# Minibinder variants against phage regulatory protein CII

The target is phage regulatory protein CII from Pseudomonadota.

Target sequence: MDTIRTSYQQMCRAMPGGWATMAASLGMTLDALENRVYERRGQEITVHQARQMQANSGTTLFAEAIAADAGGVFVPIPTGQDQGVEEIMAVYMQLVDEVGRLSREWTESTADGVLDGREIARLEQLRLNICSQVTRMLQLSLQVFTTQQEPKP

Starting binder sequence: SKDAKEKLKEILIPSLKQVIEQLKSFLNNEELKDKLMGSGNEEYKKLYEFMIKMSKIIIQGLESIIKSAQ

A model of the two together, with the target as the first chain:
Amino acid sequence: MDTIRTSYQQMCRAMPGGWATMAASLGMTLDALENRVYERRGQEITVHQARQMQANSGTTLFAEAIAADAGGVFVPIPTGQDQGVEEIMAVYMQLVDEVGRLSREWTESTADGVLDGREIARLEQLRLNICSQVTRMLQLSLQVFTTQQEPKP
Amino acid sequence: SKDAKEKLKEILIPSLKQVIEQLKSFLNNEELKDKLMGSGNEEYKKLYEFMIKMSKIIIQGLESIIKSAQ
Repeated sequence: MDTIRTSYQQMCRAMPGGWATMAASLGMTLDALENRVYERRGQEITVHQARQMQANSGTTLFAEAIAADAGGVFVPIPTGQDQGVEEIMAVYMQLVDEVGRLSREWTESTADGVLDGREIARLEQLRLNICSQVTRMLQLSLQVFTTQQEPKP
Repeated sequence: SKDAKEKLKEILIPSLKQVIEQLKSFLNNEELKDKLMGSGNEEYKKLYEFMIKMSKIIIQGLESIIKSAQ
């Protein structure tokens, strides 16, 4: 299973305007983008293009895929000033939402005893998001307590 | 299919259990509690109380999913 190739497709779907808008943002035709995402005739998405796709889609899906491919999880480092408190609260609200979605998706997917590839992908993404956000919450908590502004001079 | 469902359970359940353990460790960390509640910072006290409440809700939700998946 190629988690990295899947992330390219996810970024195209997450892009406002979808695949066509993503292709335009990269300066290529839709056909050219599809050829690279699906690796037709030896074509591929370059690292620079993947980073650009990530930025344009407003996601961290490429970084998440790289981390998952290496057996880990991606955890964003806060870059704002003192936004740790608000970010922690936002992470908890997202966690509650994702736990609820996981509960519904699991119940619906197992009701007929059959899981298809899309259902598996959604359930795995929800699992990864939950793991990542708990790790992020803990990291933000440490930053709030340990990166309190030390005195000046 | 059946193999996919069992494969997903083998990944899902341990991951959720690990999350639950992390949250419980946070809930049971008296040293951290003393630091935050004794900090003199009302925003940090309110944040800590929020994190405790929400962690308990999340644990309950995850435990329910694990039971339904077994």

All structures and changes in binding described here are computational predictions, unconfirmed by measurement.

## From target R127 to F145

The first variant changes the binder's S to K at position 15 and I to W at position 58. S15 hydrogen-bonds to target R127, and I58 rests against target Y92, L95 and V96. The variant is predicted to bind far worse than the starting design. No reliable pose emerges, so charge repulsion from R127 and crowding by tryptophan are only possibilities.

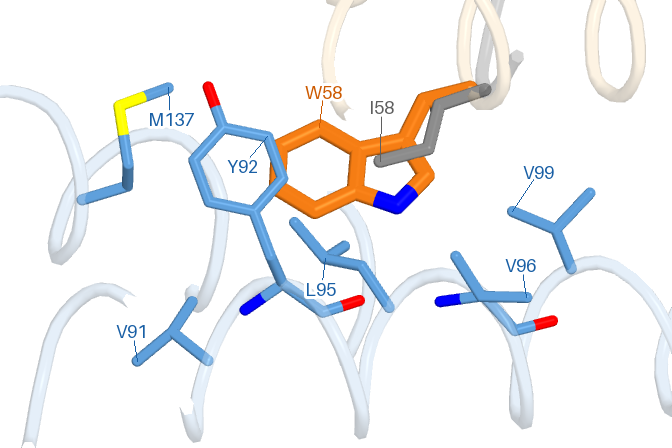
I to W at position 58 near target Y92, L95 and V96, overlaid on the earlier pose, with the old side chain gray, the new orange and target residues blue. Here and below, any dashes link polar atoms that lie close in one sampled model; a bond that most other predictions lack is treated as absent in the text.

Next comes L to A at position 36, in the binder's second helix, where leucine touches target F145. The modelled interface improves greatly, and this becomes the best design so far. Alanine keeps the contact, while binder Y44 and Y48 now also reach F145 and binder K35 meets target T146. The smaller side chain probably lets its neighbors close around the ring, outweighing lost contacts with target L115 and L138.

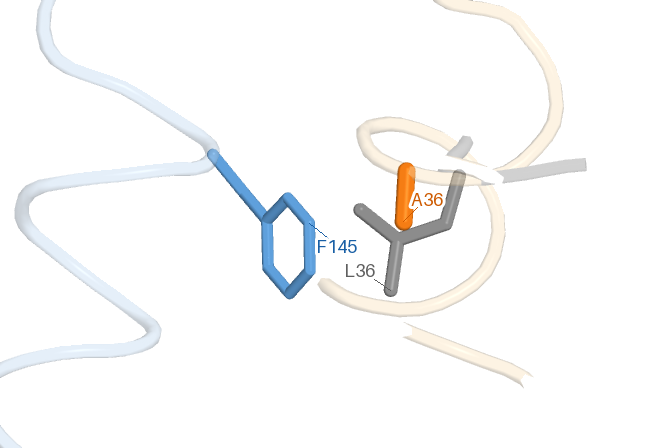
L to A at position 36, with target F145.

With A36 in place, Q changes to F at position 22, a first-helix site touching target V134. The result is far inferior by the score. Phenylalanine adds target L138, but binder M51 loses its contact with target M137 and its backbone hydrogen bond with target Y92. The rigid ring may shift the packing nearby.

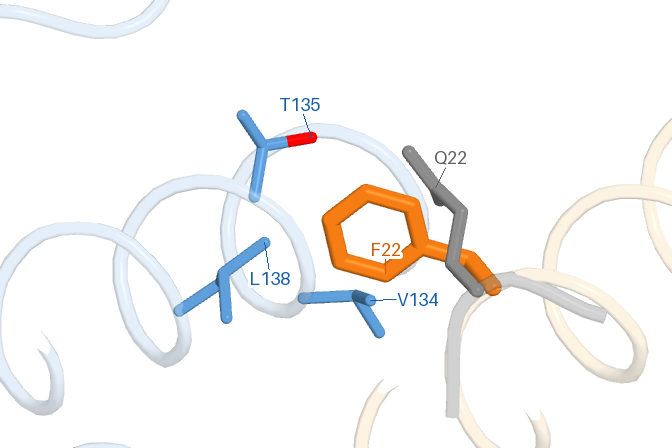
Q to F at position 22, with target V134, T135 and L138.

F to I at position 26 is paired with M to I at position 51. F26 touches target L138, while M51 spans target I88, Y92, M137 and F145. Predicted binding is much worse. I26 keeps L138, but I51 loses M137 and the hydrogen bond with Y92. Branched isoleucine may lack methionine's flexible reach, though either substitution could be responsible.

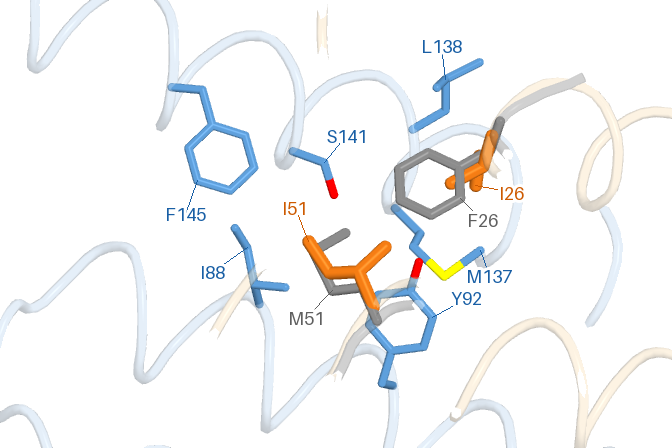
M to I at position 51 and F to I at position 26, overlaid near target I88, Y92, M137 and L138.

L to Q at position 47 replaces a third-helix residue nestled among target V85, I88 and F145. The modelled interface deteriorates sharply. Glutamine retains only V85, and binder M51 again loses M137 and its hydrogen bond. A polar amide seems poorly suited to this hydrophobic cluster.

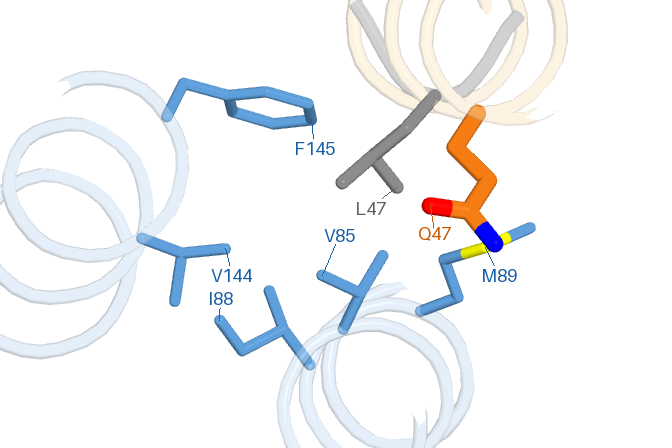
L to Q at position 47, with target V85, I88 and F145.

## Along the binder's helices

The next variant combines Q to K at position 22, beside target V134, with L to M at position 62, against target V99. It is predicted to bind worse than the best design so far. Methionine still touches V99, whereas lysine only grazes target V134, T135 and L138. Looser packing at position 22 is a plausible cause, but the pairing leaves this open.

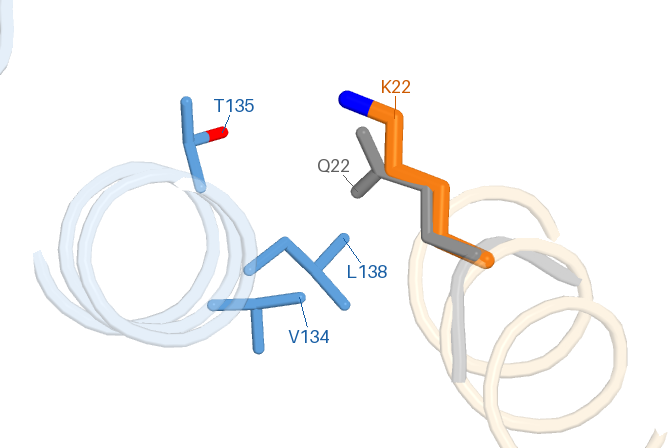
Q to K at position 22, with target V134, T135 and L138.

K to R at position 5 accompanies Y to D at position 44. K5 touches target T110, and Y44 lies against target V144 and F145. By the score, the pair is inferior. Arginine gains hydrogen bonds to the target backbone at S109 and G113, but aspartate loses V144. Placing a charge beside hydrophobic residues may cost more than those bonds return.

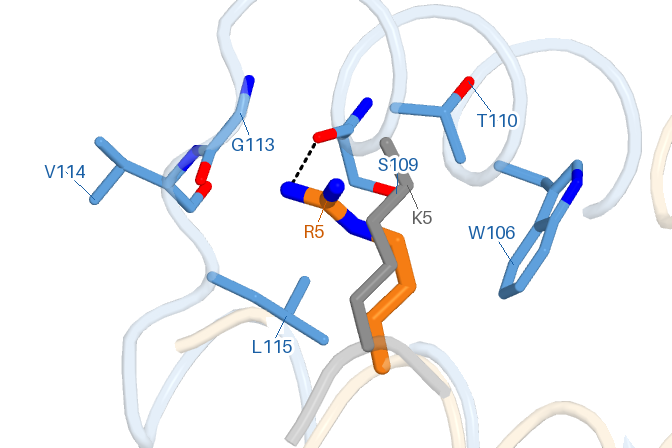
K to R at position 5, with target S109, T110, G113 and L115.

A to V at position 36, facing target F145, comes with F to Y at position 50, facing target M89 and Y92. The modelled interface deteriorates. Both new residues keep those partners, but binder K35 loses target T146. Valine may restore unwanted bulk, or the tyrosine hydroxyl may sit poorly in nonpolar surroundings.

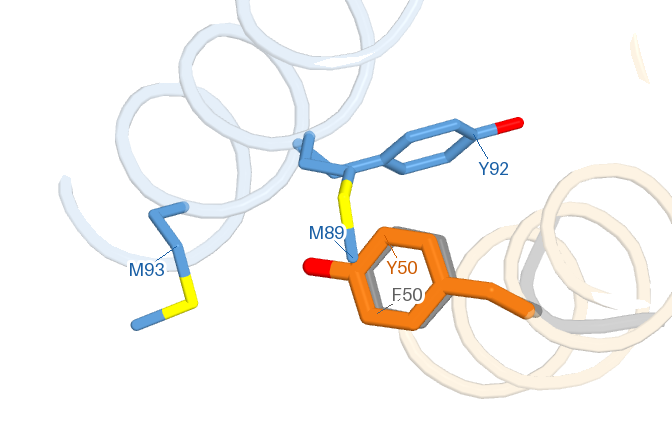
F to Y at position 50, with target M89, Y92 and M93.

Y to M at position 44 replaces the ring lying on target V144 and F145. Predicted binding is essentially unchanged, and the substitution is not kept. Methionine holds both contacts and adds target Q148, suggesting that this site does not need an aromatic side chain.

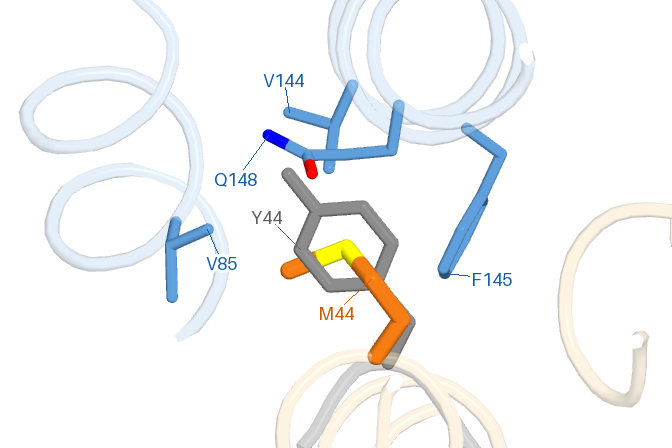
Y to M at position 44, with target V144, F145 and Q148.

F to D at position 26 alters the binder residue resting on target L138. This variant is predicted to bind far worse. Aspartate still touches L138, but binder M51 loses target M137. A small carboxylate is probably a poor replacement for a broad nonpolar face against leucine.

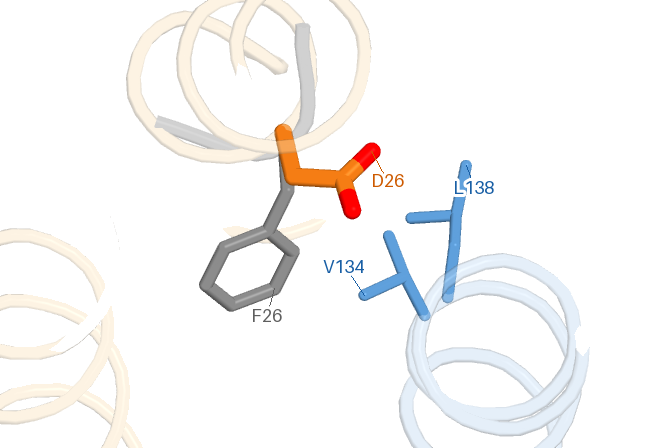
F to D at position 26, overlaid near target V134 and L138.

At position 11, I changes to L where the binder only brushes target E124 and R127. The score puts the two designs about level, so isoleucine stays. Leucine sits more closely against both residues, but extra nonpolar contact with these charged side chains apparently adds little.

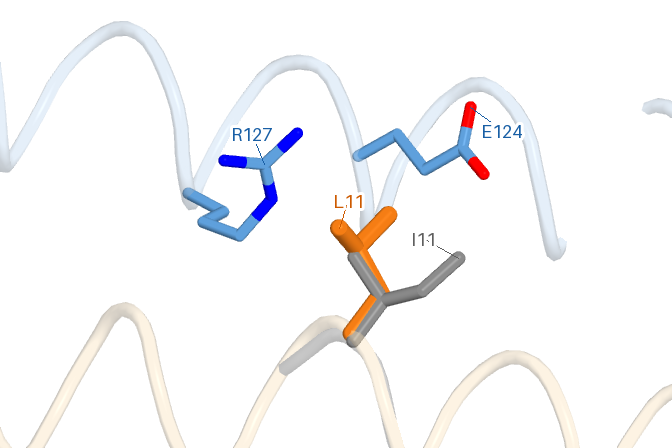
I to L at position 11, overlaid near target E124 and R127.

## The third helix and the surface around target Y92

I to L at position 58 changes a side chain that touches target L95 in the best design so far. The variant is inferior by the score. Leucine reaches target Y92, V96 and V99 as well as L95, so the contacts do not explain the decline.

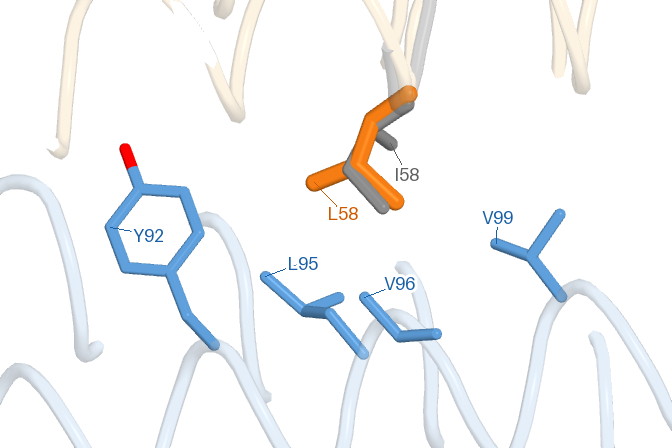
I to L at position 58, overlaid near target Y92, L95, V96 and V99.

L to F at position 47 puts a ring where leucine meets target V85, I88 and F145. Predicted binding worsens. Phenylalanine keeps these partners, but binder M51 loses target I88 and M137. Together with the glutamine variant, this suggests that the site needs both hydrophobicity and roughly leucine's size.

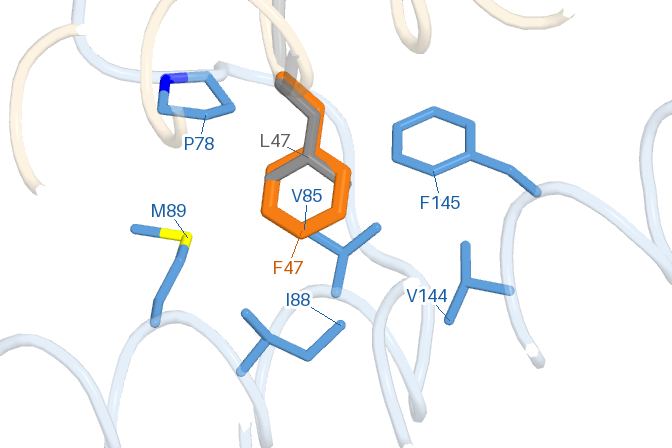
L to F at position 47, overlaid near target V85, I88 and F145.

F to M at position 50 is combined with M to Y at position 54. Both original residues touch target Y92, and F50 also touches target M89. The modelled interface deteriorates markedly. Y54 stays against Y92, but M50 loses it, and the hydrogen bond between binder M51 and Y92 disappears. Moving the ring one helical turn may disrupt the fit, although neither substitution is tried alone.

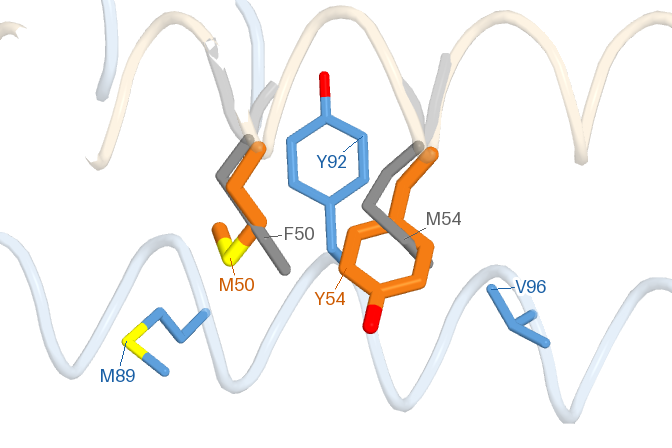
F to M at position 50 and M to Y at position 54, with target M89, Y92 and V96.

Another variant carries S to H at position 55 and A to V at position 69. S55 hydrogen-bonds to target Y92, and A69 touches target W106. It is predicted to bind much worse. Histidine keeps the bond and adds target M137, and valine keeps W106, but binder L12 loses target L102. Either larger side chain may push the helices out of position.

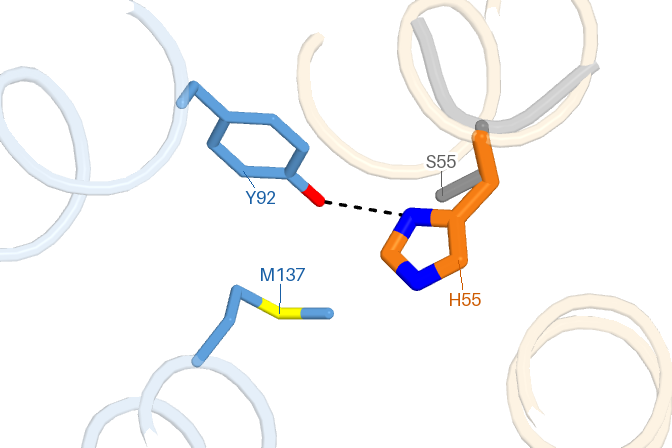
S to H at position 55, overlaid near target Y92 and M137.

## Beside target V144 and F145

L to I at position 32 joins Y to L at position 44. Both original residues touch target F145, and Y44 also touches V144. The modelled interface improves, making this the best design so far. Both new side chains contact F145, binder E43 gains a hydrogen bond to target T79, and binder Q22 regains target L138. Although position 44 lets go of V144, the binder may settle more comfortably around F145; neither substitution can be credited alone.

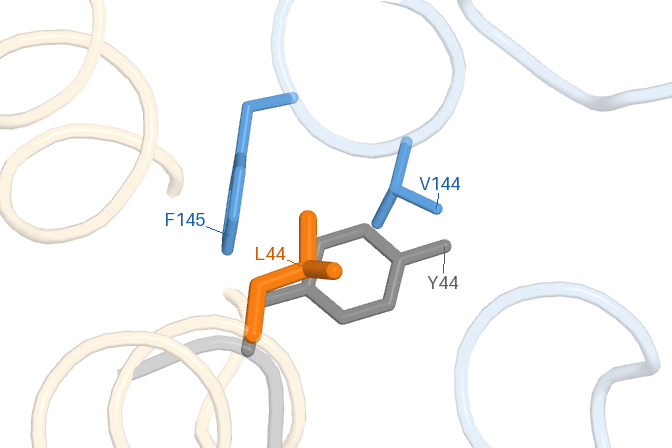
Y to L at position 44, overlaid near target V144 and F145.

In that new design, L changes to D at position 44, where leucine touches target F145. The variant is predicted to bind worse. Aspartate remains against F145, but binder E43 loses its hydrogen bonds to target T79 and G80, and binder Q22 loses target V134. As with the earlier aspartate here, a charge seems unsuited to this hydrophobic neighbor.

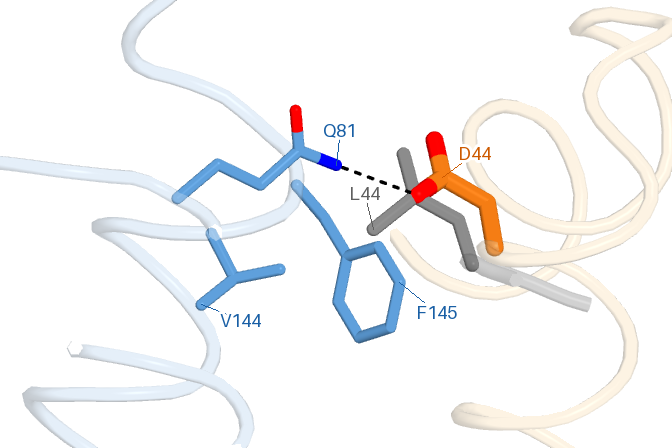
L to D at position 44, with target Q81, V144 and F145.

## What this target wants from a binder

The best design overall carries L to I at position 32, L to A at position 36 and Y to L at position 44. It is predicted to bind far better than the starting design.

Final binder sequence: SKDAKEKLKEILIPSLKQVIEQLKSFLNNEEIKDKAMGSGNEELKKLYEFMIKMSKIIIQGLESIIKSAQ

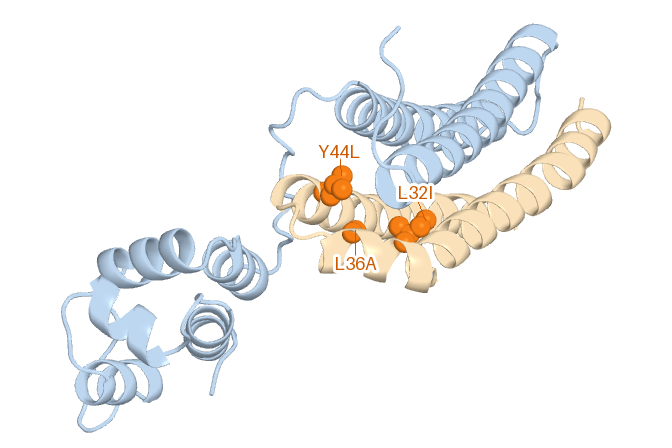
The final complex, with the target pale blue, the binder pale orange and side chains that differ from the start as orange spheres.

The predictions favor a close-fitting hydrophobic surface. Around target F145, they favor small alanine at binder position 36 and uncharged, hydrophobic side chains at 32 and 44. Binder L47 suits target V85 and I88, F26 covers target L138, and isoleucine is preferred to leucine at position 58, by target L95. Binder F50, M51, M54 and S55 surround target Y92 and are best retained, though the evidence comes from paired substitutions.

Elsewhere in the model, binder L8, L12, L16, V19 and I65 cover the target's W106, L102 and neighboring surface, but none is varied. Binder S15 and E43 supply hydrogen bonds to target R127 and T79.

The predictions argue against aspartate at binder positions 26 and 44, glutamine at 47, and phenylalanine at 22 or 47. Added contacts alone are a poor guide, especially when they come at the expense of binder M51's fit against target Y92 and M137.